Designing a minibinder against a DinB family protein

The target is a DinB family protein from a Chloroflexota bacterium.

Target sequence: MGRVTTDTTPDGSSTGPASARPPRLVRLLWDAYDEVERVAGALPTPGQGRAIGRLNAGSWIVAHVAQQQEAYWCTGAQGLEPDEWLAGLDVGFGSEPSVPDYAESLAAFGRVRARAIPYLRSLRDGDLDSIMESSRGSGGAPTVGDLLVRSVGHLFVHTGELATIASLVGAPDMSPPGRLTHSTG

Starting binder: MTEDEAEAAIALANYLYIVYRNSPDGRPPSPARRELLRLARAPDPRAYLRDPENARRVEAAYDAL

Folding the sequences together gives this model.
Amino acid sequence: MGRVTTDTTPDGSSTGPASARPPRLVRLLWDAYDEVERVAGALPTPGQGRAIGRLNAGSWIVAHVAQQQEAYWCTGAQGLEPDEWLAGLDVGFGSEPSVPDYAESLAAFGRVRARAIPYLRSLRDGDLDSIMESSRGSGGAPTVGDLLVRSVGHLFVHTGELATIASLVGAPDMSPPGRLTHSTG
Amino acid sequence: MTEDEAEAAIALANYLYIVYRNSPDGRPPSPARRELLRLARAPDPRAYLRDPENARRVEAAYDAL
């Protein structure tokens, strides 16, 4: 239980960790967060700040996923104030093409991740059916589980987009290391 | 495997398929990666996962990551 033993101790702190392991979907979301940071951290400069044709720029992609994750797990789930740098950006679905600063985009993703983790760590399997009122739309409100699946899918699609951009600009092998390793062999 | 976990597994499999194609280095994928790539290549990934044996193998691959 290495990862669990390094988490916040189960001493009854504020919104803190529980002694039980988080749901599989939460753990997969954390893997998706790691993949965003790994791939975006290795993205060569030509992919960071200029779109190839009509493709999204790397900086836009990183800021875009950071905003979605903040909306779900920071502002929506926890009522936290939005990250000021992200709040000034129009990087939503269908926005006009834009190229935010790459270093700031990556830093903002890291801040959002850090603020989301305490809430996500607190989740248990029974919580996944809970309604996320903060995300209510015209068709009703999604569950926590719905937003976890949407987060995982959205992050992996965009991380795949980043990896494709890296390939187009001549980057070397972007195969995942560690848990998602290309080979164990 | 829940319906949500099945959808998440499909998303992961598709991501790994994209990354594998973009980084062809000749190394064989891990056993877990091979199972997820098989899921990504299934004509109907949801139908693939409705088969209990396939679901079990994908869950094992997912847990082995």

All structures and binding effects here are predicted by computation, not measured.

The first variant carries E5->A, A11->S and Y15->L in the binder's first helix. E5 forms a salt bridge with target R24, A11 grazes target V152, G153 and F156, and Y15 hydrogen-bonds to target E35 while lying against F156, T159 and G160. Computed binding goes down sharply, and no reliable pose emerges. Losing both the charge pair and the tyrosine is a plausible cause.

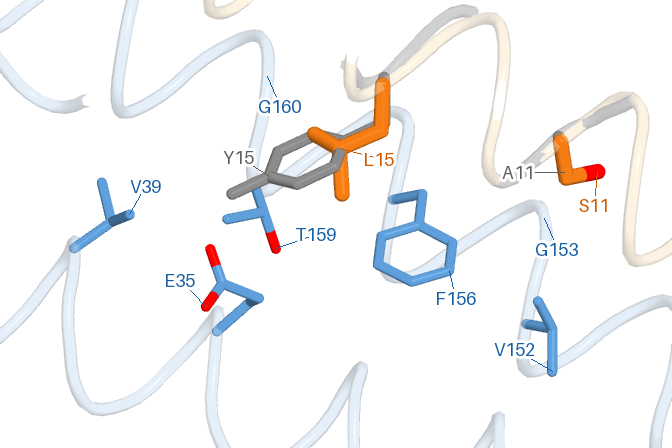
Y15->L and A11->S near target E35, F156 and G160, with old side chains gray, new ones orange and target residues blue. Here and below, any dashes link polar atoms that lie close in one sampled model; the text goes by what most predictions agree on, which may be fewer bonds.

Next come V19->K and L65->I. In helix 1, V19 rests on target S175 and P176, while the terminal L65 touches target R179 and L180. The predicted effect is negative. K19 pairs with target E35 but sits near R38, where like charges probably repel. I65 keeps a backbone hydrogen bond to R179 but loses the packing, and binder N22 loses its hydrogen bond to target T164.

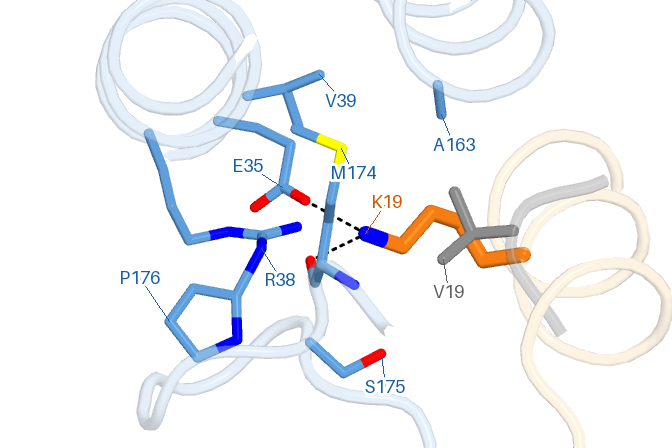
V19->K near target E35, R38, S175 and P176.

Another variant combines E5->A, A11->P and R27->L. E5 pairs with target R24, A11 lightly touches the surface around target F156, and the loop residue R27 forms a salt bridge with target D173. Computed binding goes far down, with no trustworthy placement. Beyond the lost charge pairs, proline likely distorts helix 1.

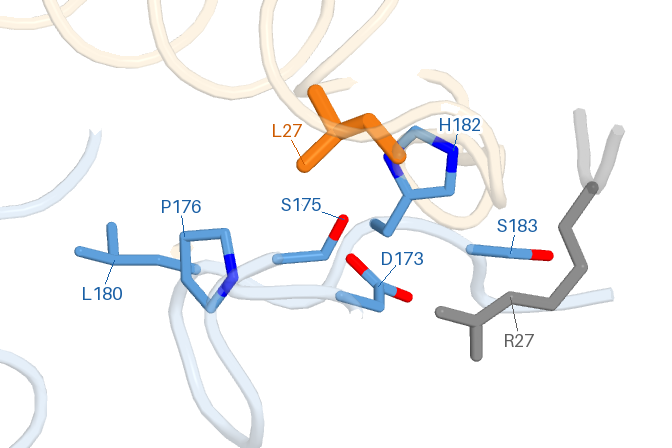
R27->L near target D173, H182 and S183.

A11->S is then tried with S23->L and D63->F. A11 skims target F156, S23 in the loop hydrogen-bonds to target D173, and D63 in helix 4 pairs with target R24. The predicted effect is strongly negative, and the pose is uncertain. Leucine and phenylalanine cannot supply those polar interactions, which may explain it.

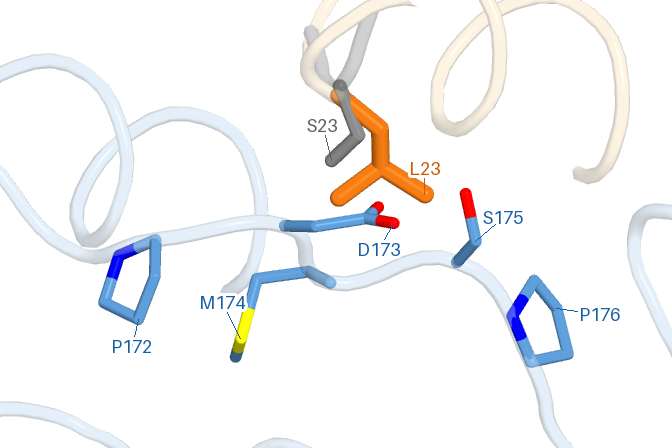
S23->L near target P172, D173 and M174.

A8->S and L12->N both alter helix 1, where A8 brushes target L25, L28, V149 and V152, and L12 sits against target F156. Down goes computed binding, by a large margin and without a dependable pose. Polar side chains are probably a poor match for this greasy patch.

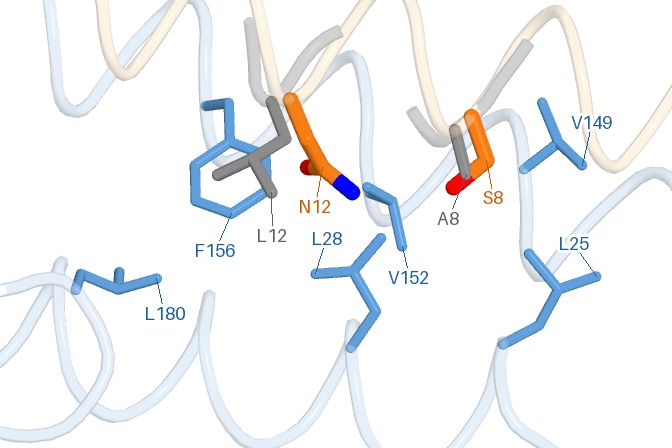
A8->S and L12->N near target L25, L28, V152 and F156.

The next set is E5->Q, S23->A and P28->A. E5 pairs with target R24, S23 hydrogen-bonds to target D173, and the backbone of loop residue P28 bonds to target S183. The predicted effect is heavily negative, leaving the complex unsettled. These modest substitutions remove a charge, a hydroxyl and the stiffness of proline, any of which could matter.

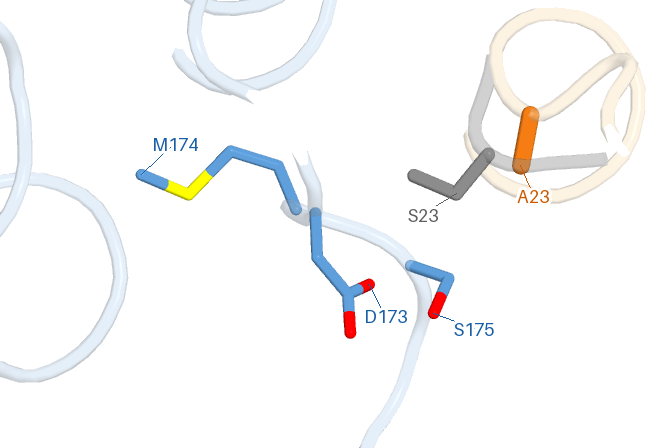
S23->A near target D173, M174 and S175.

V19->E comes with R33->Y. V19 lies on target S175 and P176, and R33 in helix 2 hydrogen-bonds to target H182 and the backbone of L180 and T181. Computed binding goes up, making this the running best. E19 forms a salt bridge with target R38, and Y33 lies against T181 and H182. An acid seems to suit R38 better than lysine did, though the ring may contribute too.

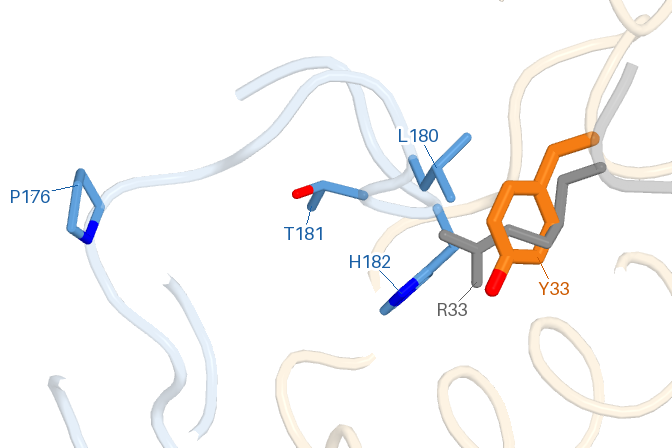
R33->Y near target L180, T181 and H182.

On that background come D4->W, V58->I and A60->R. D4 in helix 1 touches target V149 and is close to the like-charged D146, while V58 and A60 in helix 4 make no lasting target contact. The predicted effect is positive, and all three mutations are kept. W4 nestles against target L25, L128, D129, G145 and V149 and hydrogen-bonds to D146. I58 and R60 stay off the interface, so the likeliest explanation, though not tested alone, is that tryptophan relieves repulsion and buries more surface.

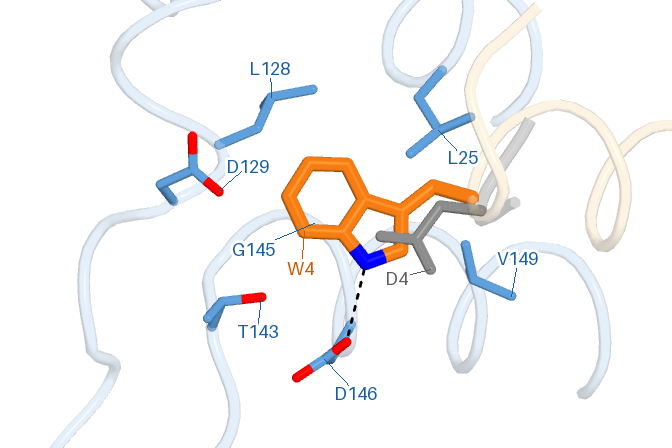
D4->W near target L25, L128, D146 and V149.

E5->K, P28->T and S30->G follow. In the running best, E5 pairs with target R24, P28 grazes target H182 to T184, and loop residue S30 shares a backbone hydrogen bond with H182. Computed binding goes down steeply, and no convincing pose is found. Lysine would repel R24, and the other mutations may loosen the loop.

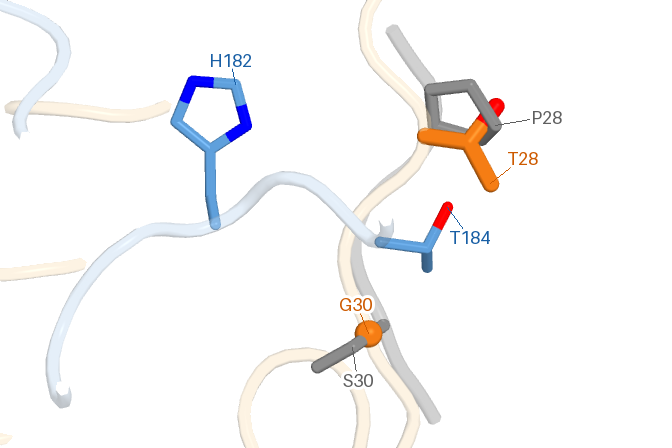
P28->T and S30->G near target H182 and T184.

Now consider E7->H, S30->N and Y33->N. E7 in helix 1 just reaches target V149, S30 bonds to the backbone of target H182, and Y33 rests on T181 and H182. A large negative effect is predicted. H7 remains marginal, N30 lacks the backbone bond, and N33 trades ring packing for a hydrogen bond to the target's L180 backbone. Binder Y20 also leaves H182, suggesting that a weaker hold around this histidine is responsible.

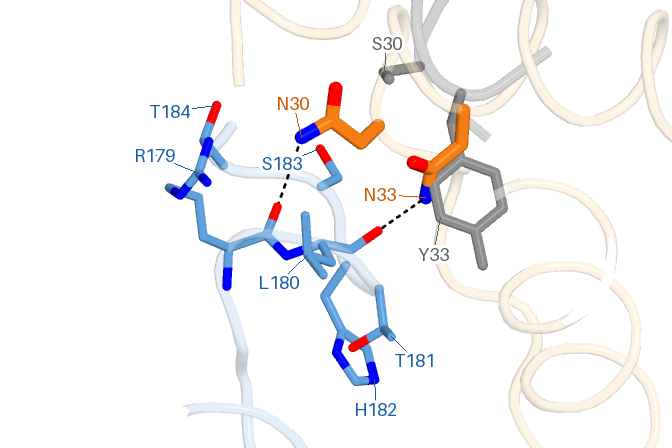
S30->N and Y33->N near target L180, T181 and H182.

Y15->S, P28->Q and D63->R change the tyrosine spanning target E35 and F156, the proline beside target S183, and an acid paired with target R24. Computed binding goes down a long way, with the binder's position left in doubt. Serine is probably too short to replace the ring, and arginine would face another positive charge.

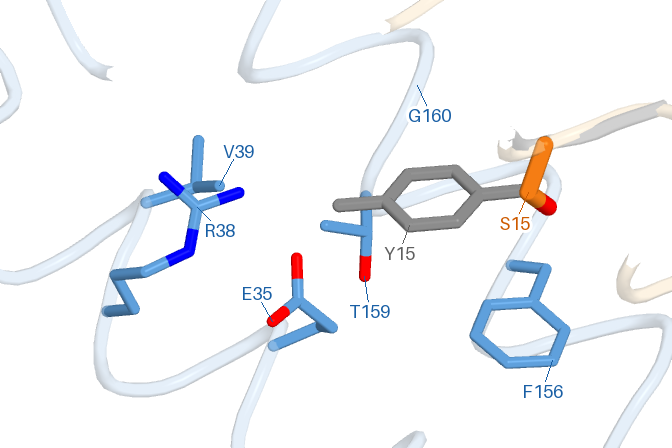
Y15->S near target E35, F156, T159 and G160.

Y15->F is paired with P28->E. Y15 hydrogen-bonds to target E35 and covers F156, whereas P28 only skims the target loop around S183. The predicted effect is very negative, with no reliable pose. Phenylalanine keeps the ring, so the hydroxyl may be important, but losing the proline could equally be the cause.

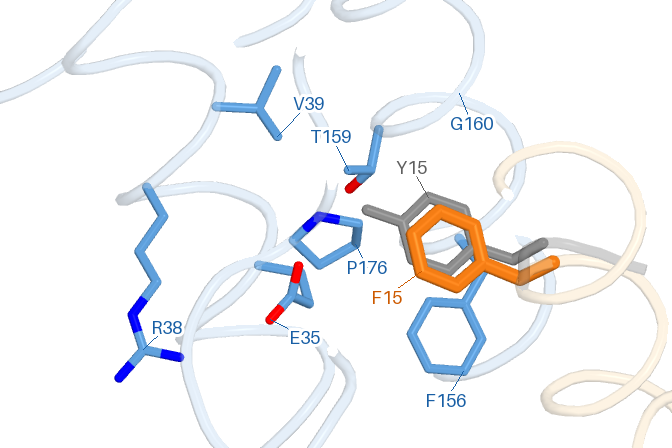
Y15->F near target E35, F156 and G160.

Then come A11->G, D63->T and L65->P. A11 brushes target F156, D63 pairs with target R24, and the L65 backbone hydrogen-bonds to target R179. Computed binding goes down markedly, and the placement is unreliable. Glycine may destabilize helix 1, threonine gives up the charge, and proline constrains the terminus.

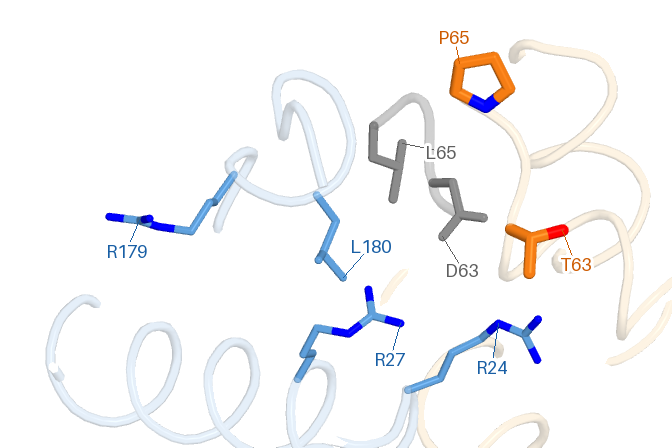
D63->T and L65->P near target R24, R179 and L180.

A6->R, L36->F and A47->E fall in helices 1, 2 and 3, at positions with no persistent target contact. The predicted effect is positive, and this becomes the running best. The new side chains also stay clear of the target, although binder L16 now rests on target L180. The contacts do not really explain the gain.

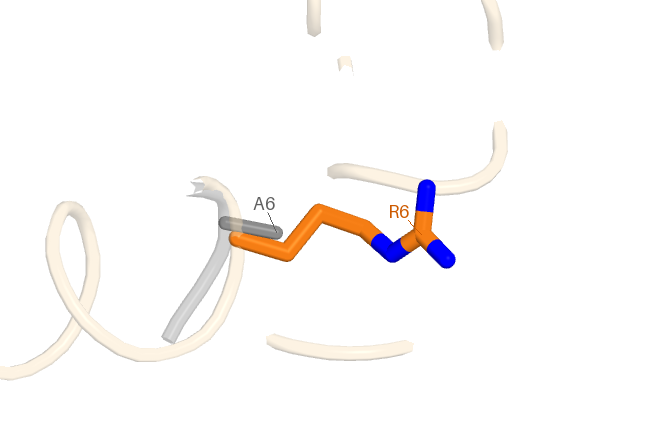
A6->R, with no target residue close enough to be drawn.

E5->D, E19->V and R27->E are tried together. E5 pairs with target R24, E19 by now only grazes target R38 and L180 to H182, and binder R27 leans on target S183. Computed binding goes down. D5 hardly reaches R24, V19 rests on target S175, and E27 only brushes H182 and S183. Binder Y62 also loses a hydrogen bond to target D31. Aspartate may simply be too short for the salt bridge.

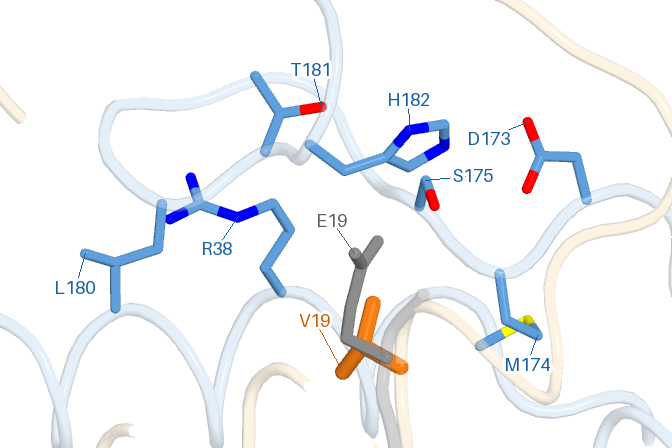
E19->V near target R38, S175 and H182.

L12->E is combined with R27->E. L12 sits against target L28 and F156, and binder R27 against target S183. The predicted effect is strongly negative, and the pose shifts. E12 pairs with target R179, E27 only skims T184, and binder W4 swaps its hydrogen bond from target D146 to D129. The new salt bridge apparently cannot make up for the lost packing.

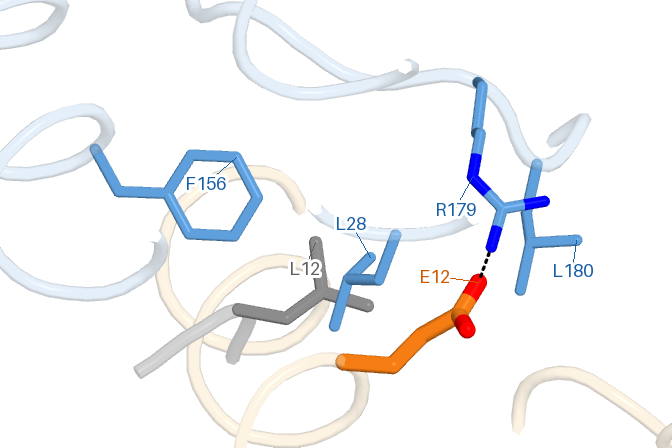
L12->E near target L28, F156 and R179.

The best design overall carries D4->W, A6->R, V19->E, R33->Y, L36->F, A47->E, V58->I and A60->R. Its computed binding is far above that of the start, and its interface is predicted with confidence.

Final binder: MTEWEREAAIALANYLYIEYRNSPDGRPPSPAYREFLRLARAPDPREYLRDPENARRIERAYDAL

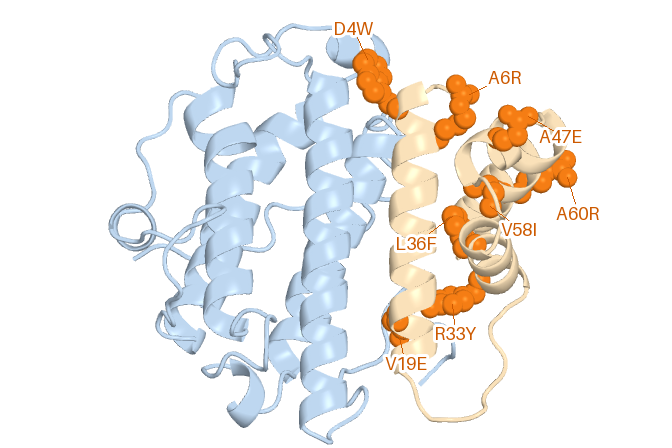
The final complex, with the target pale blue, the binder pale orange and side chains that differ from the start as orange spheres.

Since mutations always came in groups, preferences at single positions are inferences. The predictions favor a first helix with a large aromatic at position 4 near target L25, L128 and D146, a hydrophobic residue at 12 against L28 and F156, and tyrosine at 15, whose ring covers F156 and G160 while its hydroxyl reaches E35. Target R24 calls for acids, supplied by binder E5, E59 and D63, with binder Y62 packed alongside. Near target R38, position 19 appears to prefer glutamate to lysine.

The target loop from R179 to S183 is held by binder L16, Y20, R27, Y33 and L65, with the tyrosines against H182. The predictions argue against polar residues at 12, shortening or removing the acids facing R24, replacing Y15 or P28, and putting proline or glycine into helix 1.